Point mutants of a nanobody designed against a Streptomyces YbjN domain-containing protein

The target is a YbjN domain-containing protein from Streptomyces, and the sequence used here may represent a single domain. The binding site spans several strands and adjoining loops, where many acidic residues mix with arginines and hydrophobic side chains. All structures and outcomes described here come from computation, not from binding measurements.

Target sequence: MAETAPRPPASAELEAALRSLDVADPAPRERWEGDAWVADWDGDVRGHDVYVLVMGARNHPGSARLMLDEFTFEDVRTEDVAELVRKAFTGDARVTRRRALLSRQLVLDVRAGSHTYSASVSGDSVDDLSTWARPLATP

Starting binder, a 116-residue nanobody (VHH): QLQLVESGGGLVQAGGSLRLSCTASGSASAMGWFRQGPGKEREFVAVINVRHGNTYYVDSVKGRFTISRDNAKNTLYLQMNSLKSEDTAVYYCAAIPVRGSPYWYWGKGTRVTVSS

Numbering is sequential along each chain and follows no antibody scheme. Each mutation is made in the binder and judged against the parent sequence, meaning the best design up to that point.

H52F, in the second complementarity-determining region (CDR2), leaves the prediction essentially unchanged. Binder His52 lies against target Asp69 and Glu70 and hydrogen-bonds to Asp69. Phenylalanine gives up that bond but still touches both residues and reaches target Ser130, so the added surface may offset the loss. The parent sequence keeps His52.

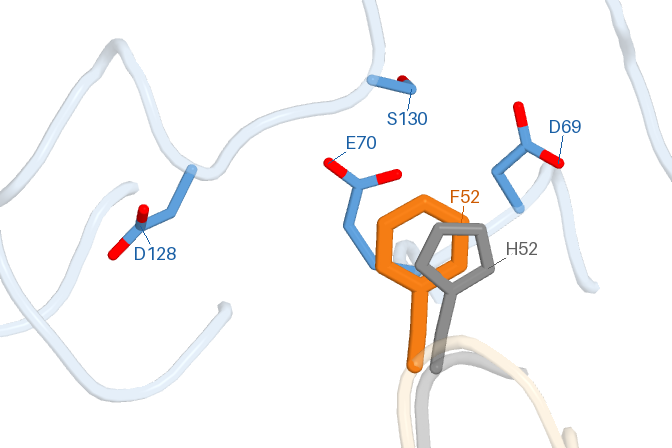
H52F beside target Asp69, Glu70, Asp128 and Ser130, with the old side chain in gray, the new one in orange and target residues in blue. The close-ups each come from a single predicted structure, whose polar contacts are dashed; a bond that most other predictions lack is treated as absent in the text.

W104R, in CDR3, comes out far behind in the prediction and is dropped. Binder Trp104 rests on target Arg31 and Val38, whereas the mutant cannot be placed reliably on the target. A positive charge probably suits neither the neighboring arginine nor the hydrophobic valine.

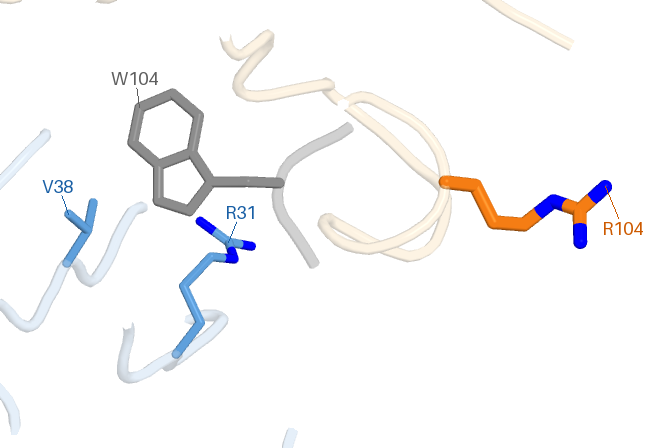
W104R laid onto the pose of the parent sequence, with target Arg31 and Val38.

S29D, in CDR1, is predicted to bind much more weakly and is not kept. Binder Ser29 touches target Tyr51, but the mutant yields no dependable model of the complex. Target Asp42 lies nearby, which makes repulsion between carboxylates a plausible cause.

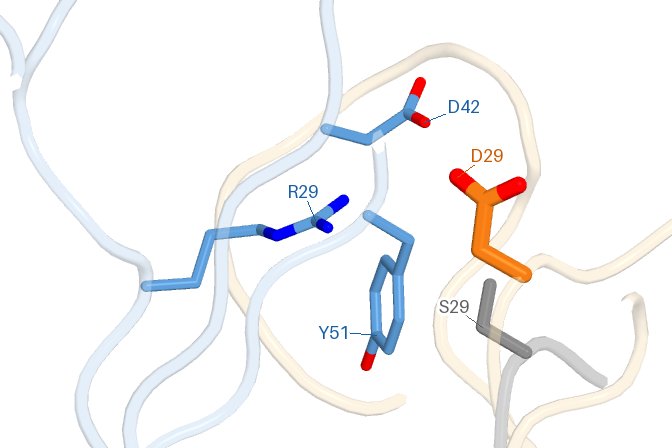
S29D with target Arg29, Asp42 and Tyr51.

For S29N, the predicted effect is positive. Asparagine preserves the contact that serine makes with target Tyr51 and adds a hydrogen bond to target Asp42. It is about the size of aspartate, so the contrast with S29D suggests that a neutral amide, able to donate a hydrogen bond, is what suits this acidic patch. This mutant becomes the parent sequence.

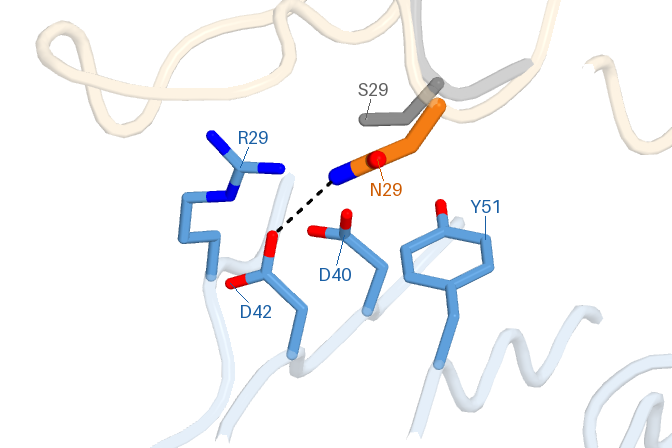
S29N with target Arg29, Asp40, Asp42 and Tyr51.

Y56A, just beyond CDR2, comes out ahead in the prediction. Binder Tyr56 hydrogen-bonds to target Arg65 and lies against both it and Glu74, while alanine only grazes this surface. Elsewhere, binder Phe34 gains contact with target Ala36, binder Phe44 meets target Arg65, and the backbones of binder Arg42 and target Asp35 form a hydrogen bond, although a bond from binder His52 to target Ser130 is lost. Removing the bulky ring may let the nanobody framework settle closer to the target. Y56A joins S29N in the parent sequence.

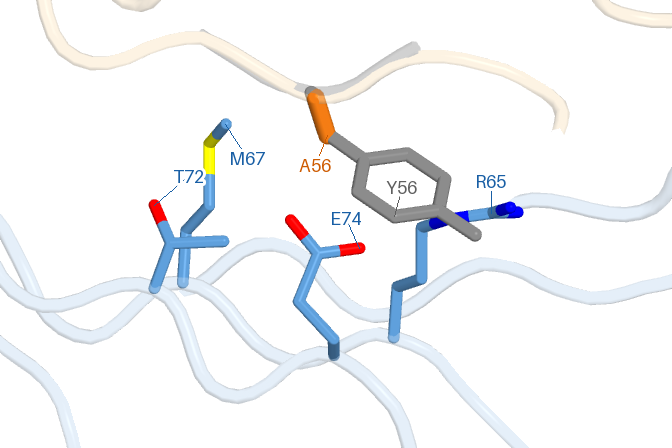
Y56A with target Arg65, Met67, Thr72 and Glu74.

S101K, in CDR3, has a negative predicted effect and is set aside. Serine and lysine both hydrogen-bond to target Arg29 through the binder backbone. In the mutant, binder Pro102 gains contact with that arginine and binder Phe34 loses contact with target Ala36. These small shifts do not clearly explain the result.

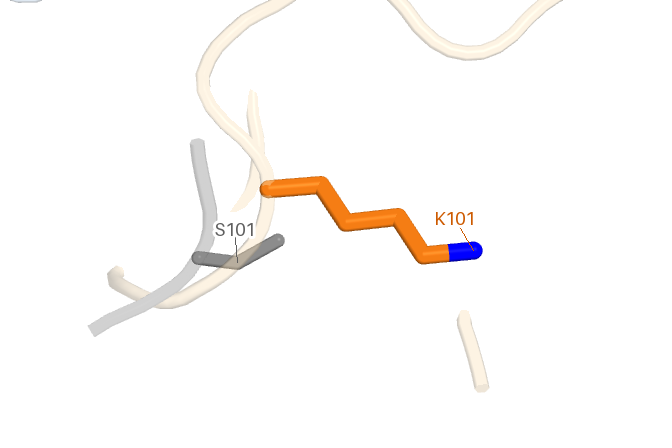
S101K, with no target residue close enough to be drawn.

With N54H, in CDR2, predicted binding is much weaker, so the parent sequence stands. Binder Asn54 hydrogen-bonds to the target backbone at Asp69 and Glu70, lies against Glu70, and also bonds to target Thr72. The histidine mutant has no trustworthy docked arrangement. Its ring probably cannot reproduce the geometry with which the compact amide meets this loop.

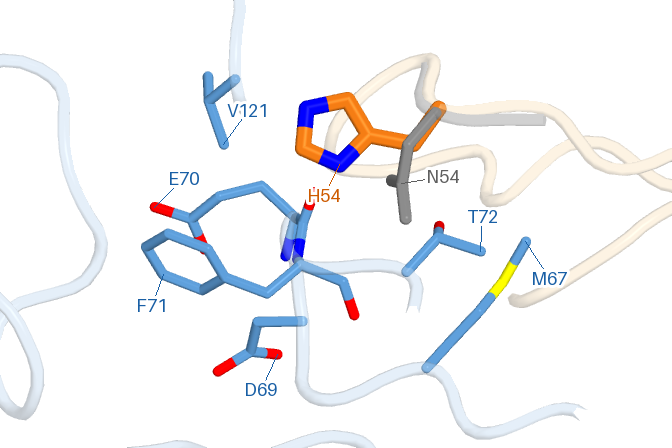
N54H laid onto the pose of the parent sequence, with target Met67, Asp69, Glu70, Phe71 and Thr72.

N29Y falls far behind in the prediction. Like asparagine, tyrosine hydrogen-bonds to target Asp42 and touches Tyr51, and it also presses against Asp42. The losses lie elsewhere: the backbones of binder Pro97 and Ser101 no longer bond to target Arg29, and binder Arg42 loses its backbone bond to target Asp35. The larger side chain may keep its own contacts at the price of displacing other parts of the binder. Asn29 is retained.

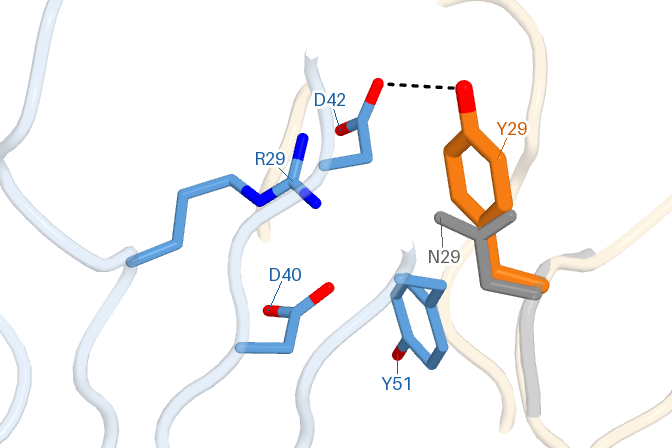
N29Y with target Arg29, Asp40, Asp42 and Tyr51.

W104F is predicted to bind more tightly. Phenylalanine covers target Arg31 and Val38 as tryptophan does, and the adjacent binder Tyr103 now lies along target Arg29, Glu30 and Arg31. The smaller ring may leave its neighbor room to settle, apparently outweighing the hydrogen bonds lost between binder Glu41 and the target Asp35 backbone and between the binder Ser101 backbone and target Arg29. The parent sequence now carries S29N, Y56A and W104F.

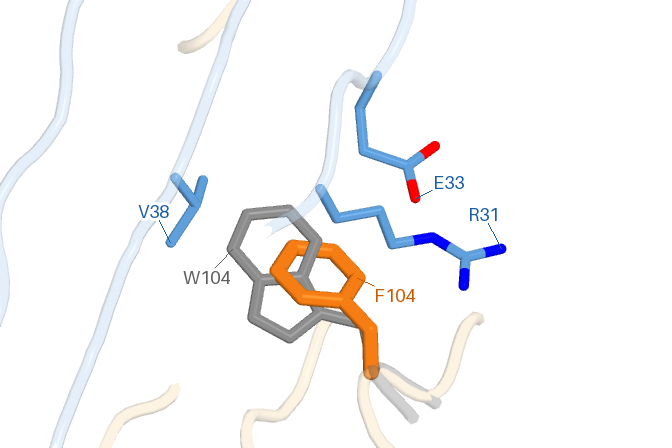
W104F with target Arg31, Glu33 and Val38.

H52F, made in this updated parent sequence, comes out level in the prediction. Here binder His52 touches target Asp69 and Glu70 without a hydrogen bond. Phenylalanine keeps those contacts and adds target Ser130, with no evident benefit, and is not adopted.

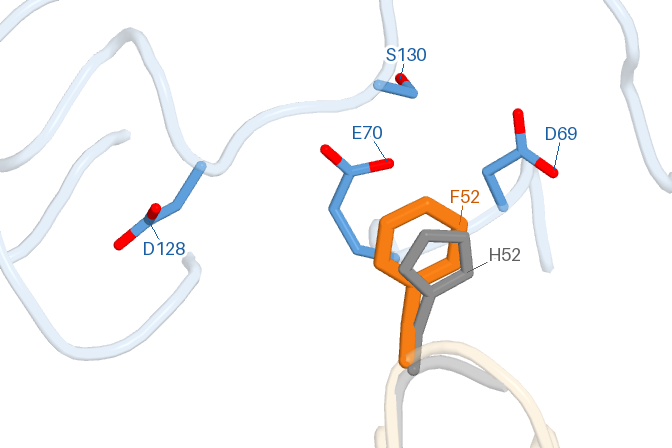
H52F with target Asp69, Glu70, Asp128 and Ser130.

The predicted effect of H52Y is neutral. Tyrosine retains the contacts of histidine with target Asp69 and Glu70 and extends to Ser130, while binder Ala30 comes to touch target Tyr51. This position seems to accept different aromatic rings with little preference, and His52 stays.

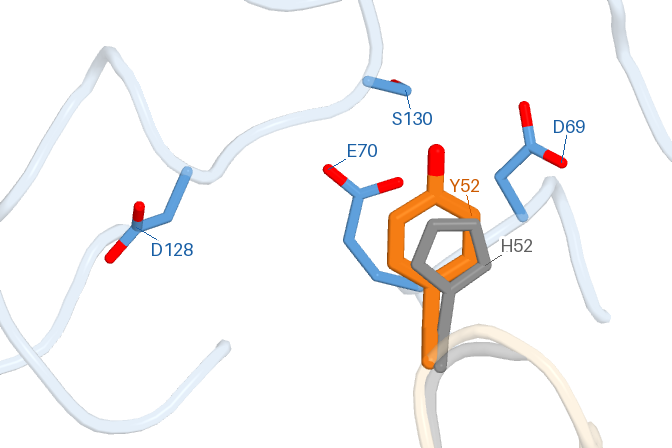
H52Y with target Asp69, Glu70, Asp128 and Ser130.

P97Q, in CDR3, comes out behind in the prediction. The backbone of binder Pro97 hydrogen-bonds to target Arg29. Glutamine instead lies against target Arg29 and Tyr51 and bonds to Asp42. Meanwhile, binder Asn29 loses its hold on target Asp42 and Tyr51, and binder Arg99 no longer rests against Asp42. Glutamine thus appears to compete for partners that are already engaged, and new contacts from binder Ala30 to target Tyr51 and from binder Val47 to target Met67 do not make up the difference. Pro97 is kept.

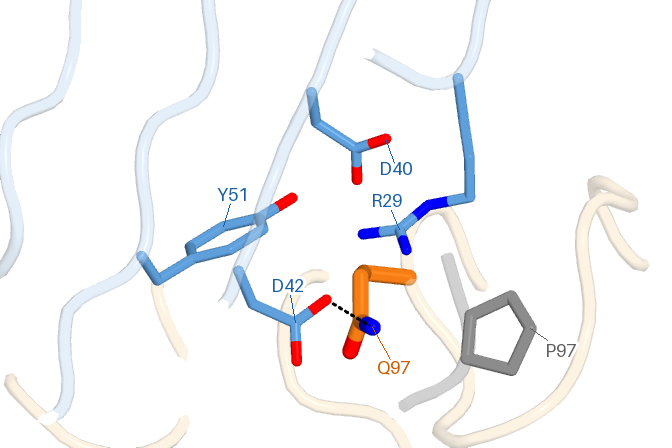
P97Q with target Arg29, Asp40, Asp42 and Tyr51.

F104M is predicted to bind about as tightly as the parent sequence. Methionine stays against target Arg31 but lacks the contact of phenylalanine with Val38, and the salt bridge from binder Glu41 to target Arg58 also disappears. The tolerance suggests that a hydrophobic side chain can serve here without being aromatic. Phe104 remains in place.

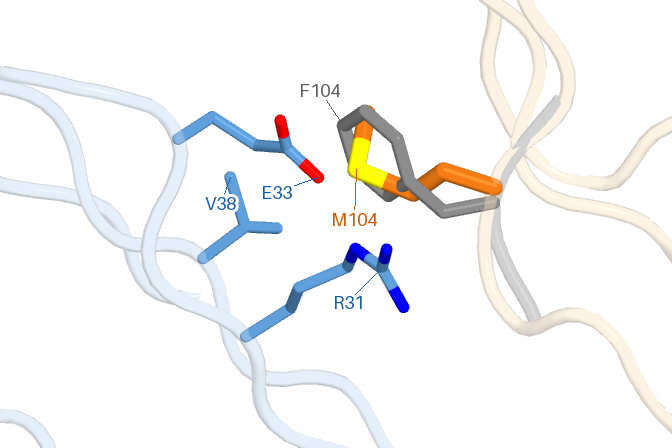
F104M with target Arg31, Glu33 and Val38.

S101V makes no appreciable difference to the prediction and is not carried forward. Serine and valine each only brush target Arg29, consistent with a side chain at the margin of the interface.

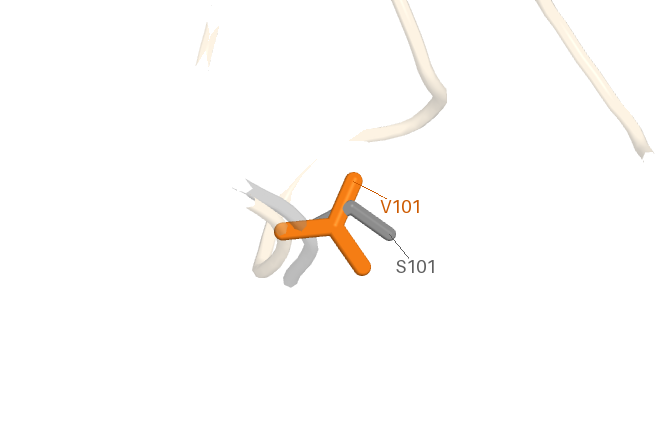
S101V, with no target residue near enough to be shown.

For N54I, the predicted effect is strongly negative. Isoleucine still touches target Glu70, but its side chain cannot make the hydrogen bonds of asparagine to Asp69, Glu70 and Thr72. Binder His52 gains a bond to target Asp69, yet binder Glu41 parts from target Gly34 and Arg58, and binder Arg42 loses its backbone bond to target Asp35. Losing the polar anchor may therefore shift distant parts of the interface. The mutation is discarded.

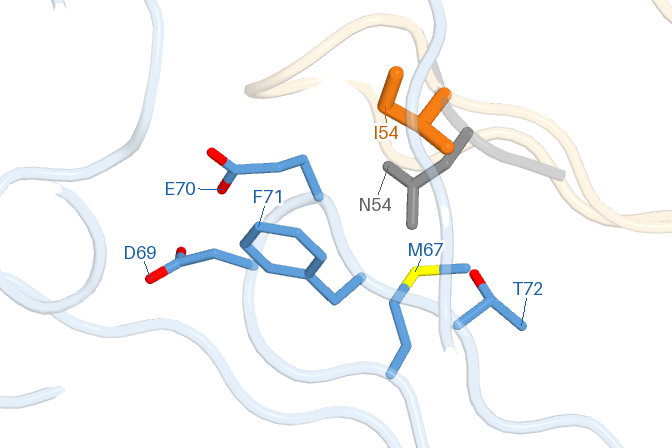
N54I with target Met67, Asp69, Glu70, Phe71 and Thr72.

N54L comes out far behind the parent sequence in the prediction and gives no reliable model of the complex. Leucine resembles asparagine in shape but has no amide with which to engage target Asp69, Glu70 and Thr72. This suggests that filling the space is insufficient without the hydrogen bonds, and binder Asn54 is retained.

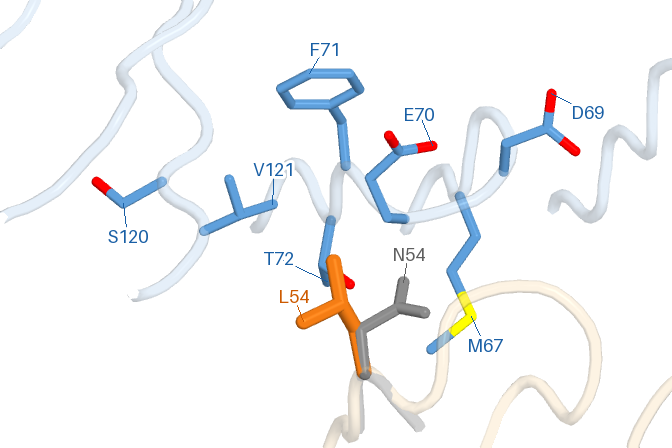
N54L laid onto the pose of the parent sequence, with target Met67, Asp69, Glu70, Phe71 and Thr72.

N29D is predicted to bind far more weakly and is not adopted. Aspartate keeps the contact with target Tyr51 and forms a salt bridge with target Arg29, but it loses the hydrogen bond to Asp42 and puts a negative charge close to both Asp40 and Asp42. Binder Tyr103 also lifts away from target Arg29, Glu30 and Arg31. Repulsion and this lost packing probably outweigh the salt bridge and the contacts gained from binder Arg42 to target Glu33 and from the binder Ser101 backbone to target Arg29.

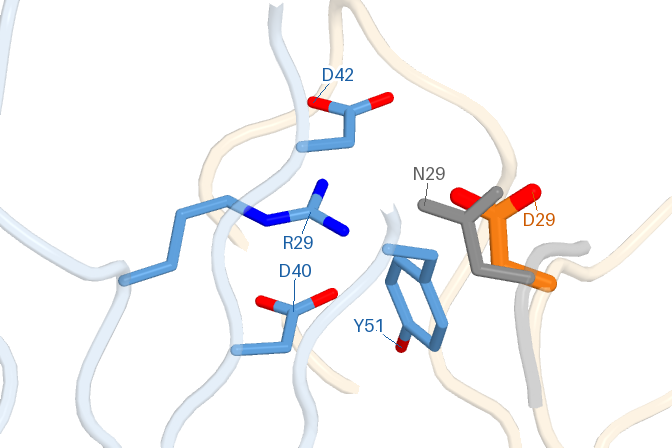
N29D with target Arg29, Asp40, Asp42 and Tyr51.

The best design in the series combines S29N, Y56A and W104F. It comes out far ahead of the starting binder in the prediction, and its interface is modelled with confidence.

Final sequence: QLQLVESGGGLVQAGGSLRLSCTASGSANAMGWFRQGPGKEREFVAVINVRHGNTAYVDSVKGRFTISRDNAKNTLYLQMNSLKSEDTAVYYCAAIPVRGSPYFYWGKGTRVTVSS

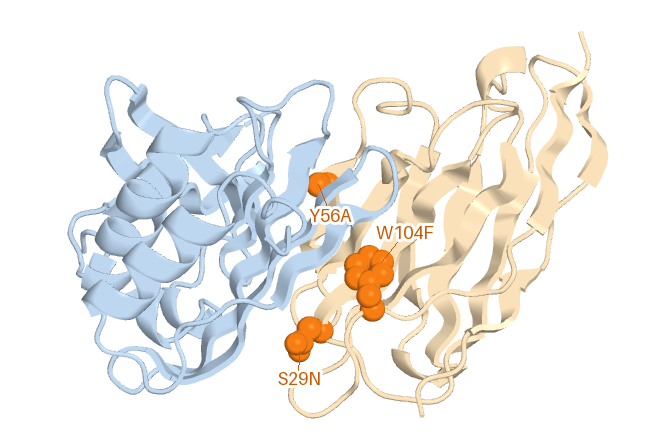
The whole final complex, with the target in pale blue, the binder in pale orange and the side chains that differ from the start as orange spheres.

Against this target, the predictions favor compact, neutral amides at binder positions 29 and 54. Asn29 engages target Asp42 and Tyr51, and Asn54 bonds to the target at Asp69, Glu70 and Thr72. They also favor a small side chain at binder position 56 and a hydrophobic one of moderate size, phenylalanine or methionine, at position 104 beside target Arg31. Binder position 52 accepts histidine, phenylalanine or tyrosine, and position 101 accepts serine or valine.

Other binder residues support the modelled interface, although no mutant tests them directly. Phe34 meets target Ala36, Phe44 and Val47 cover target Met55, and Tyr103 lies along the target strand from Arg29 to Arg31. Binder Glu41, Arg51, Lys62 and Arg99 form salt bridges with target Arg58, Asp49, Glu74 and Asp42, respectively.

In the binder, the predictions disfavor an acidic or bulky residue at position 29, histidine or an aliphatic residue at 54, a positive charge at 101 or 104, and glutamine in place of Pro97. More broadly, they favor side chains that suit the local charge and leave neighboring contacts room to form over those that simply add contacts of their own.